Side-chain replacements in a minibinder against a DUF6314 protein

The target was a DUF6314 domain-containing protein from Pseudomonadota: MFKNLLGSWYLKKKISNGFLGEGLVYLKSKKLNNFHYEEKSLIHKKGNGNTISGYQQFDIIENKNFIKFYFLLGDKKNKIYQKFNNNFKENLISWYFCKKDTYKTYLKVINNNLFKIDHLITGPNKRILIQNTYFRSCKNN

The starting binder had 81 residues: MSDDENYAIITASDGASEDTAIKYIEIMLASMPPYGSGKIEIRVVSPTSVKYRGERFENSEEAADELVAVLREIKRELEAQ

Predicted complex (target, then binder):
């Protein structure tokens, strides 16, 4: 899956309550079946002068049985942040539980130029949907 | 430097309502990996100055309350000018 997604991507975010985002994403190989994800993004709401800018990264390990996202830094270094069972290689779902909050993540690859990662975060006082769509940014070859 | 460190920066005008800024903090925290480490910075921008506080912390249940406290501190400092 991820070896066919290497390279540069434009990222569009649609987020609950009218928040929108855009970003640049780079996916590279570290070694066989081990990949690195980097994202620089900007989030805003139309008609509002406030912004969020961010940078995040994680590693991906993929084999025929699973896809795992790993934390890279801090006390959680080398801990799993998301795990997908790679049984059907289509619409993949992972669940991460943090006290009273649930992070449900959807991974869908449409083709080598288009994929999606969506997060639904729910808890006693929150419900936030983050829809990420990735469009390949370089076609000069 | 920590070029590979996760980070997020909220930039708000000094005229932005507190409720608006709190909503941005919630969206920022939801966008980071849960229990991920990184640096979070709140900037409040006025026509004459920029005030900011940066914290290194884990994205946690308490993170939102801590960041709201930082925001309130910055706004008080700007009002005292």
């Amino acid at each position: 899956m991820f070896k066919n997604l290497l390279g540069s991507w434009y990222l569009k975010k649609k987020i609950s309550n009218g928040f929108l985002g855009e970003g640049l994403v780079y996916l590279k190989s570290k070694k066989l079946n081990n990949f690195h994800y980097e994202e620089k993004s900007l989030i805003h709401k139309k008609g509002n002068g406030n912004t969020i800018s961010g940078y995040q990264q994680f590693d991906i390990i993929e084999n025929k049985n699973f896809i795992k996202f790993y934390f890279l830094l801090g006390d959680k270094k080398n801990k799993i942040y998301q795990k997908f069972n790679n049984n059907f290689k289509e619409n993949l779902i992972s669940w991460y539980f943090c006290k009273k909050d649930t992070y449900k993540t959807y991974l869908k690859v449409i083709n080598n130029n288009l994929f999606k990662i969506d997060h639904l975060i729910t808890g006693p006082n929150k419900r936030i949907l983050i829809q990420n769509t990735y469009f390949r940014s370089c076609k000069n070859n | 430097m920590s070029d590979d460190e996760n980070y997020a920066i909220i930039t708000a005008s000094d005229g932005a309502s507190e409720d608006t800024a709190i909503k941005y903090i919630e969206i920022m925290l939801a966008s980071m990996p849960p229990y991920g480490s990184g640096k979070i910075e709140i900037r409040v921008v006025s026509p004459t100055s920029v005030k900011y506080r940066g914290e290194r912390f884990e994205n946690s249940e308490e993170a939102a309350d801590e960041l709201v406290a930082v925001l309130r501190e910055i706004k008080r400092e700007l009002e005292a000018q």

In the starting model, the binder's first strand paired with the target strand running through Thr51, Ser53 and Tyr55. Its first helix lay across target Ile15, Phe19, Ile52 and Ile128, beside a polar target loop bearing Lys45, Asn48 and Asn50. The stretch after that helix reached an aromatic patch formed by target Phe71, Tyr81, Tyr96 and Tyr103.

Every structure, and every judgment of whether binding rose, fell or held, was computed rather than measured. Each candidate was made from and compared with the parent sequence, meaning the best binder so far.

The first candidate, Tyr7 to Phe with Tyr35 to Glu, was dropped, as it was predicted to bind worse. Binder Tyr7 had rested on target Gly54 and Tyr55, and binder Tyr35 on target Lys76, Tyr96 and Cys98. The candidate could not be placed reliably. Trading a ring for a carboxylate is more drastic than removing a hydroxyl, but neither replacement was tested alone.

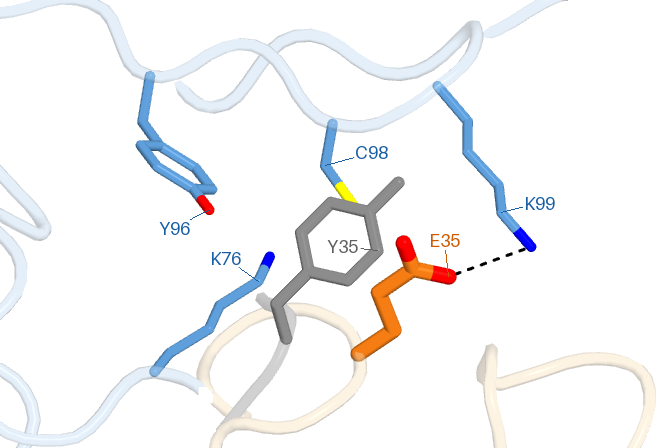
Binder Tyr35 to Glu near target Lys76, Tyr96 and Cys98, with the old side chain gray, the new one orange and target residues blue. Only one of the repeated predictions is pictured each time, with dashes for its possible hydrogen bonds; the text follows the consensus of the predictions, so the two can differ.

What Glu5 to Val with Ile27 to Trp did to predicted binding was reduce it sharply. Binder Glu5 had only grazed the target, whereas Ile27 had sat among target Ile15, Phe19, Ile52 and Ile128. No trustworthy complex emerged. Tryptophan may have been too bulky for that hydrophobic cluster, although the valine could also have contributed.

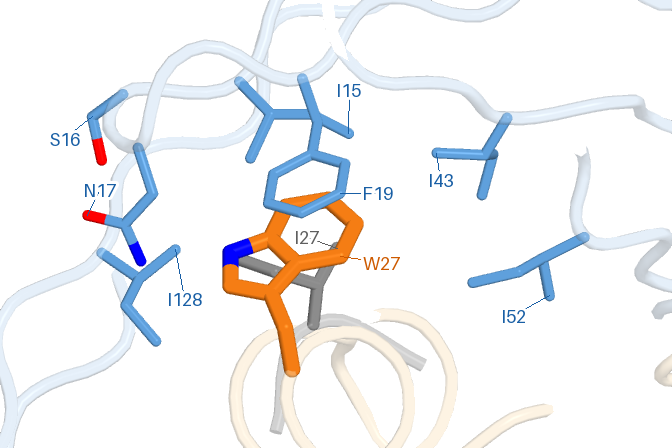
Binder Ile27 to Trp among target Ile15, Phe19, Ile52 and Ile128.

For Tyr35 to Arg, the interface was predicted to bind far worse. The model gave no dependable position for the arginine. A flexible, positive side chain was plausibly a poor substitute for a ring lying against target Tyr96 and Cys98, especially with target Lys76 nearby.

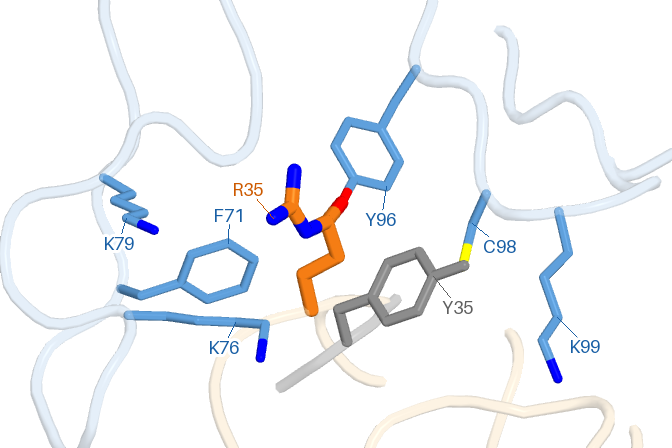
Binder Tyr35 to Arg near target Lys76, Tyr96, Cys98 and Lys99.

When Ile9 to Tyr and Tyr24 to Arg were introduced, computed binding was greatly weakened. Binder Ile9 had paired with target Ser53 through the backbone. Binder Tyr24 had lain against target Phe19 and Ile52 while hydrogen bonding to the polar loop, a double role suited to a ring with a hydroxyl. The new arrangement was uncertain, and either replacement could have been responsible.

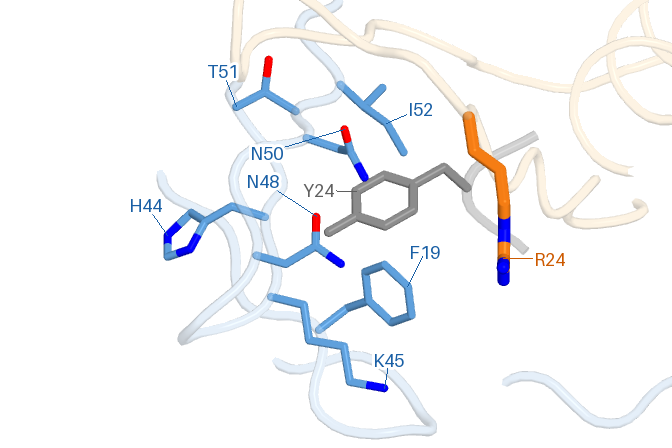
Binder Tyr24 to Arg, laid onto the earlier pose, near target Phe19, Lys45, Asn48 and Ile52.

Pro34 to Tyr with Ser37 to Thr was unfavorable for predicted binding. Binder Pro34 had nestled against target Tyr81, Tyr96 and Tyr103, and binder Ser37 had hydrogen bonded to the backbone of target Leu73. Proline both stiffens a loop and stacks well on aromatic rings, so its loss was a possible cause, but there was no reliable structure to confirm this.

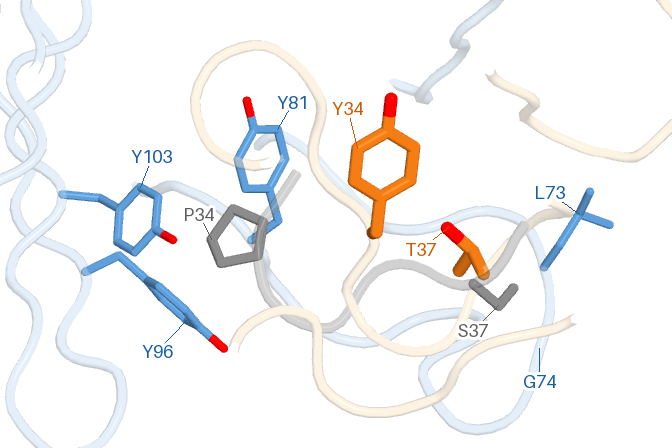
Binder Pro34 to Tyr and Ser37 to Thr, laid onto the earlier pose, near target Leu73, Tyr81, Tyr96 and Tyr103.

Asn6 to Tyr with Met28 to Leu was set aside, being expected to bind worse. Binder Asn6 had touched target Gln56 and hydrogen bonded to the backbone of target Gln57, while binder Met28 had leaned on target Ile52. The candidate's placement remained unresolved. Losing the small amide, or putting a branched side chain in place of flexible methionine, might have spoiled the fit.

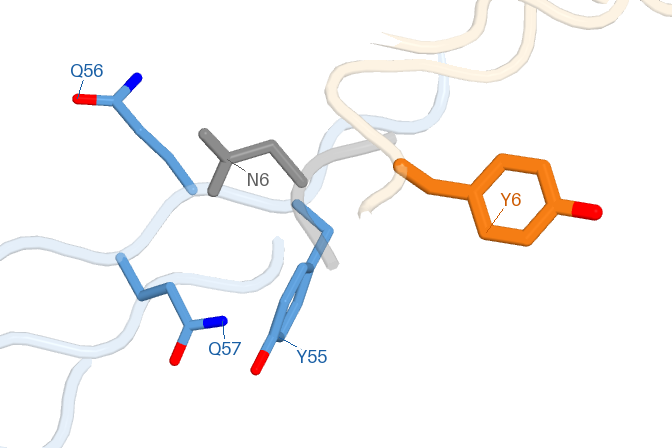
Binder Asn6 to Tyr beside target Tyr55, Gln56 and Gln57.

The effect of Ala16 to Glu with Thr20 to Glu was to improve predicted binding. Both old side chains had scarcely reached the target's polar loop. Binder Glu16 now lay along target Asn48, Gly49 and Asn50 and hydrogen bonded to the Gly49 backbone, while binder Glu20, on the first helix, bonded to target Asn48. Longer hydrogen-bond acceptors apparently suited this loop, even though a salt bridge from binder Glu62 to target Lys99 was lost. Both replacements entered the parent sequence.

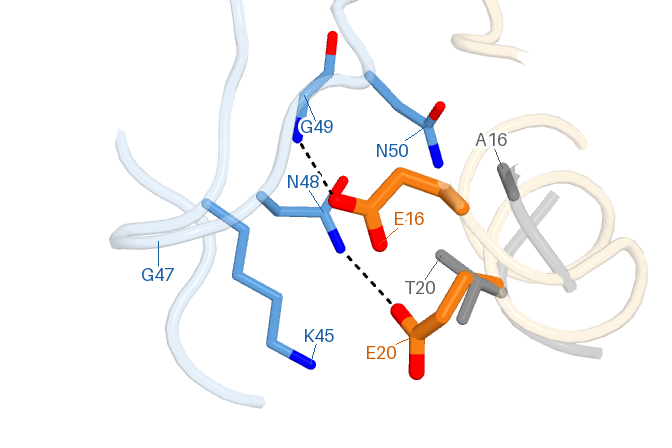
Binder Ala16 to Glu and Thr20 to Glu beside target Lys45, Asn48, Gly49 and Asn50.

For Tyr24 to Ser, the modelled interface bound worse. Serine still touched target Ile52 but gave up target Phe19 and the hydrogen bonds to the polar loop. A hydroxyl alone seemed insufficient without the ring that covered the hydrophobic surface and carried it outward.

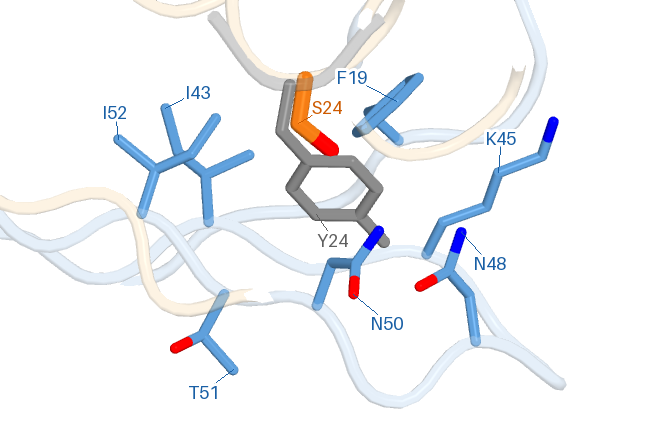
Binder Tyr24 to Ser near target Phe19, Asn48, Asn50 and Ile52.

When Ala12 to Ile was introduced, predicted binding improved. On the binder's first strand, alanine had only brushed target Asn50, whereas isoleucine settled against it. Binder Glu16 also rearranged, exchanging its bond to the target Gly49 backbone for bonds to target Asn48 and Asn50. The larger side chain probably filled spare room, and its beta branching suits a strand. Ile12 was carried forward alongside Glu16 and Glu20.

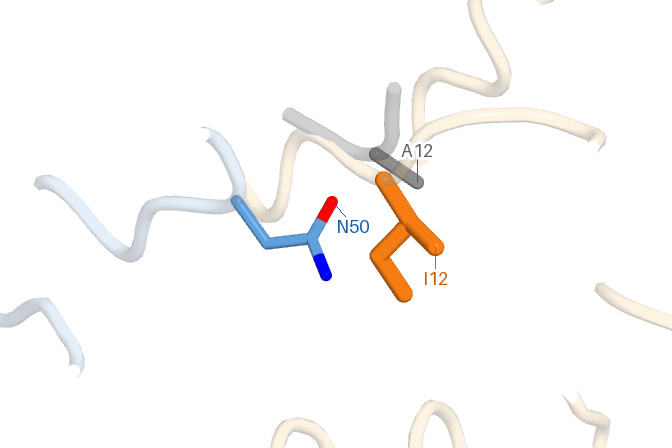
Binder Ala12 to Ile beside target Asn50.

Tyr24 to Glu was strongly unfavorable for computed binding. The glutamate touched target Phe19, formed a salt bridge with target Lys45 and hydrogen bonded to target Asn50. However, the binder shifted, pulling its Ile12 off target Asn50 and its Ile27 off target Ile15. Together with the serine result, this suggested that polar contacts could not stand in for the tyrosine ring.

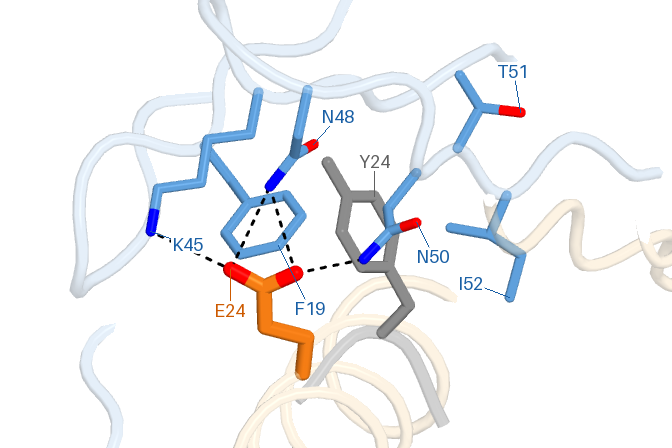
Binder Tyr24 to Glu near target Phe19, Lys45, Asn50 and Ile52.

Ile9 to Thr with Glu61 to Leu was discarded, as it was predicted to bind far worse. Binder Thr9 kept the backbone pairing with target Ser53, and loop residue Leu61 met target Cys98 and Tyr103 instead of Lys99. Binder Glu16 lost its bond to target Asn48, but binder Glu62 regained its salt bridge with target Lys99. These contacts did not explain so large a decline.

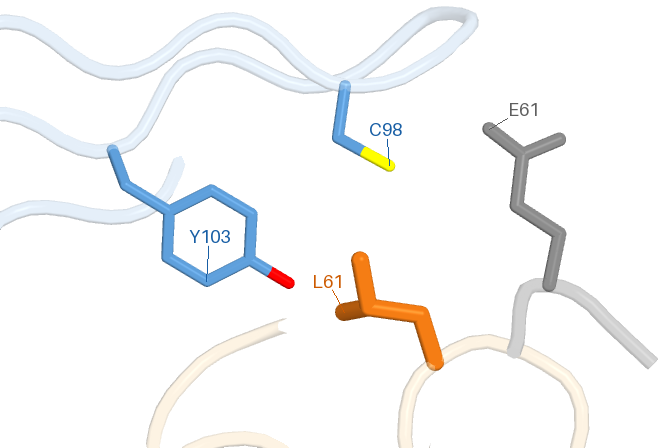
Binder Glu61 to Leu near target Cys98 and Tyr103, with the old binder laid onto the new pose.

What Glu20 to Asp did to modelled binding was reduce it. In the parent sequence, Glu20 by now formed a salt bridge with target Lys45. Aspartate lost that bridge and only skimmed target Asn48 and Asn50, while binder Glu16 rearranged its bonds. Because the charge was unchanged and the side chain was one methylene shorter, reach was the likely issue.

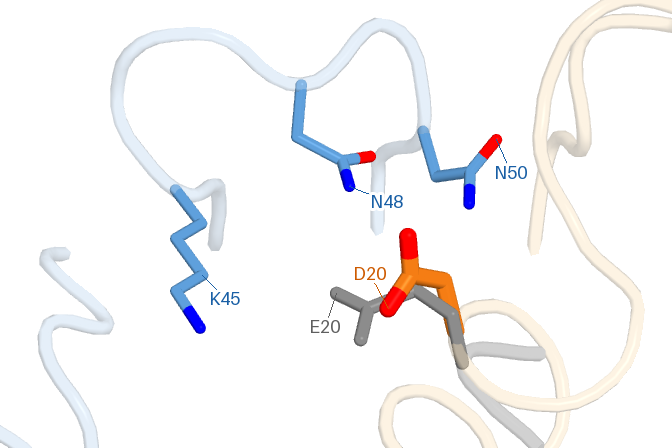
Binder Glu20 to Asp near target Lys45, Asn48 and Asn50.

For Glu58 to Lys, the interface was predicted to bind about the same. The glutamate, on the binder's third strand, had made only glancing contact with target Lys76, and the lysine formed a salt bridge with target Asp75. Such pairs often barely repay the cost of shedding water, which may have applied here. The parent sequence kept Glu58.

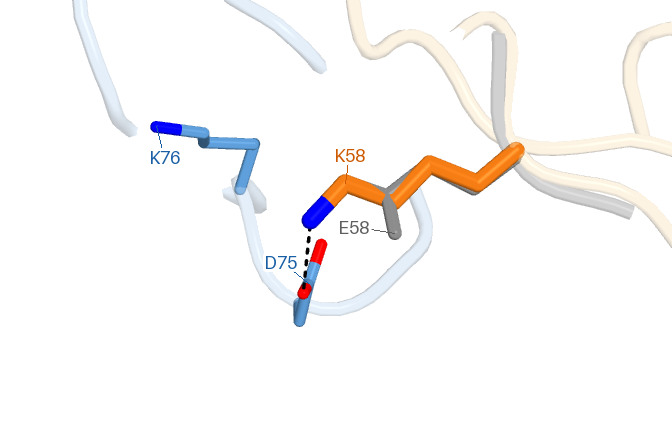
Binder Glu58 to Lys beside target Asp75 and Lys76.

When Asn6 to Asp and Ala30 to Glu were introduced, expected binding was severely weakened. The complex could not be modelled with confidence. Aspartate lacks the hydrogen-bond donor that binder Asn6 may have offered the target Gln57 backbone, and glutamate put a charge where binder Ala30 had met target Ile128. Either could have been costly.

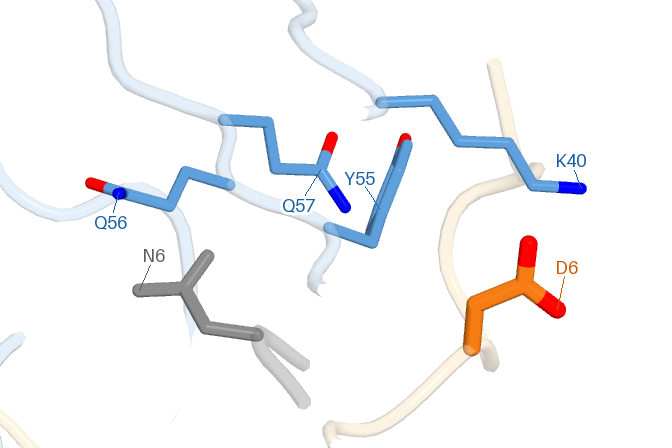
Binder Asn6 to Asp, laid onto the earlier pose, near target Lys40, Gln56 and Gln57.

Asn6 to Leu with Pro34 to Val was highly unfavorable in the prediction. Binder Leu6 lost the bond to target Gln57, and binder Val34 left target Tyr96 and Tyr103 for a faint contact with target Gln56. Neighboring binder residues Asp4, Tyr7 and Pro33 also lost contacts, suggesting that both loops had loosened, though the share due to each replacement was unknown.

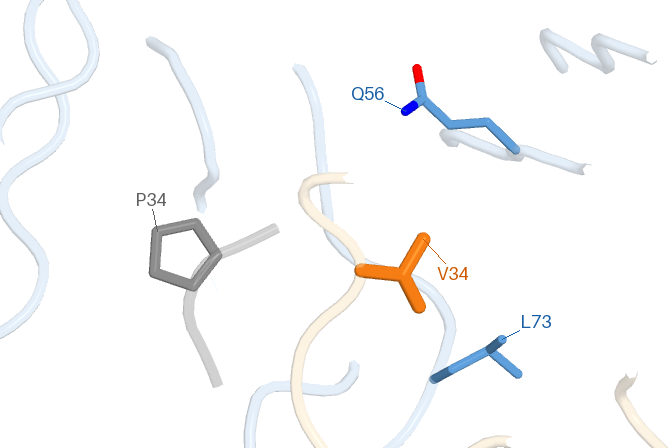
Binder Pro34 to Val near target Gln56 and Leu73, with the old binder laid onto the new pose.

Pro34 to Gly with Glu58 to Arg was dropped for weaker predicted binding. Both new residues made backbone hydrogen bonds, Gly34 to target Gln56 and Arg58 to target Asp75. Yet the proline's contacts with target Tyr96 and Tyr103 vanished, and binder Pro33 left target Phe71. The new bonds apparently did not make up for poorer coverage of the aromatic patch and a more flexible loop.

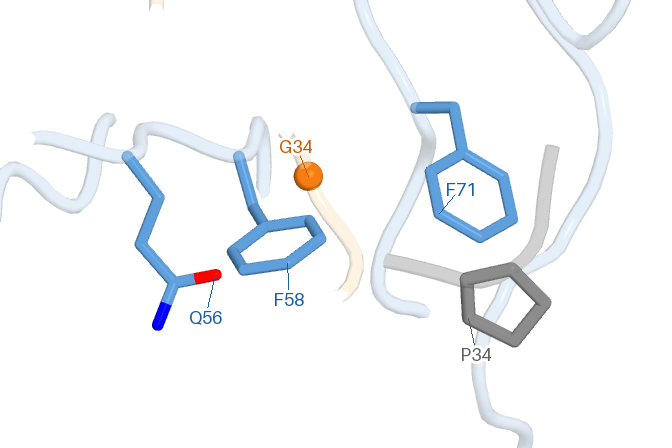
Binder Pro34 to Gly near target Gln56, Phe58 and Phe71, with the old binder laid onto the new pose.

The effect of Glu16 to Tyr with Pro33 to Phe was to reduce computed binding. Binder Glu16 had bonded to target Asn48 and Asn50, and binder Pro33 had rested on target Phe71 and Tyr81. Neither new ring held a consistent contact, and binder Pro34 came away from target Tyr96 and Tyr103. Added aromatic bulk seemed to offer nothing in return for these losses.

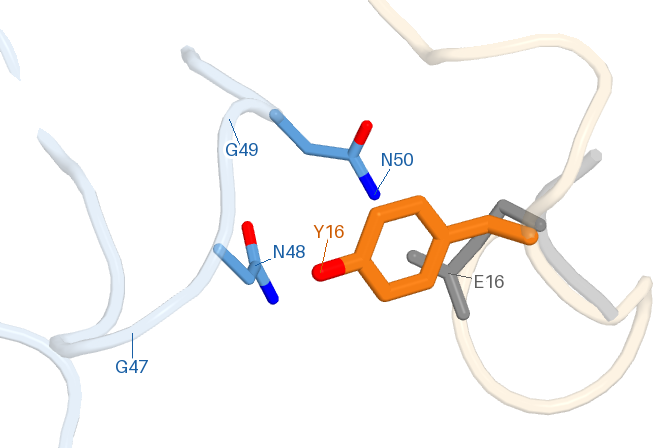
Binder Glu16 to Tyr beside target Asn48, Gly49 and Asn50.

The best design overall carried Ala12 to Ile, Ala16 to Glu and Thr20 to Glu. It had a confidently modelled interface and was predicted to bind far better than the start. Its sequence was: MSDDENYAIITISDGESEDEAIKYIEIMLASMPPYGSGKIEIRVVSPTSVKYRGERFENSEEAADELVAVLREIKRELEAQ

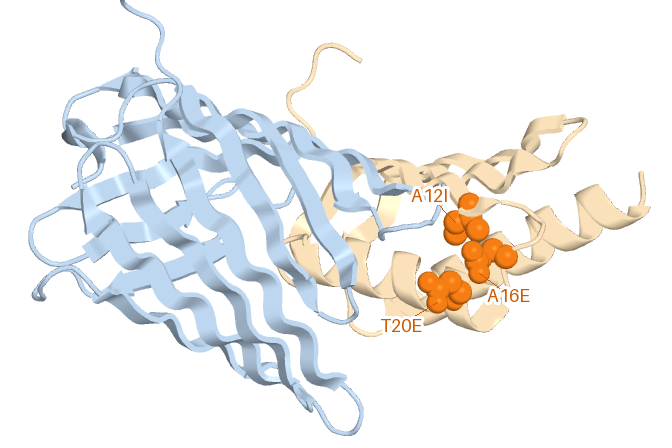
The whole final complex, with the target pale blue, the binder pale orange and side chains differing from the start as orange spheres.

The predictions favored a binder that kept its backbone pairing through positions 7, 9 and 11 and reached the target loop from Lys45 to Asn50. That meant isoleucine at binder position 12 and long, acidic side chains at 16 and 20. The glutamates were added as a pair, but shortening position 20 alone was enough to weaken predicted binding. On the first helix, the models preferred a ring with a hydroxyl at 24 and, on evidence from paired replacements, a medium hydrophobic residue at 27 and a small one at 30. They also favored binder Tyr35 over a charged residue, while paired replacements pointed to keeping the amide at 6, isoleucine at 9 and the prolines at 33 and 34 against the target's aromatic patch.

The predictions argued against charges in place of binder Tyr24 or Tyr35 and, less directly, against large rings where compact residues already fitted. A new salt bridge was not enough in itself: it brought no predicted gain at binder position 58 and accompanied a large predicted loss at 24.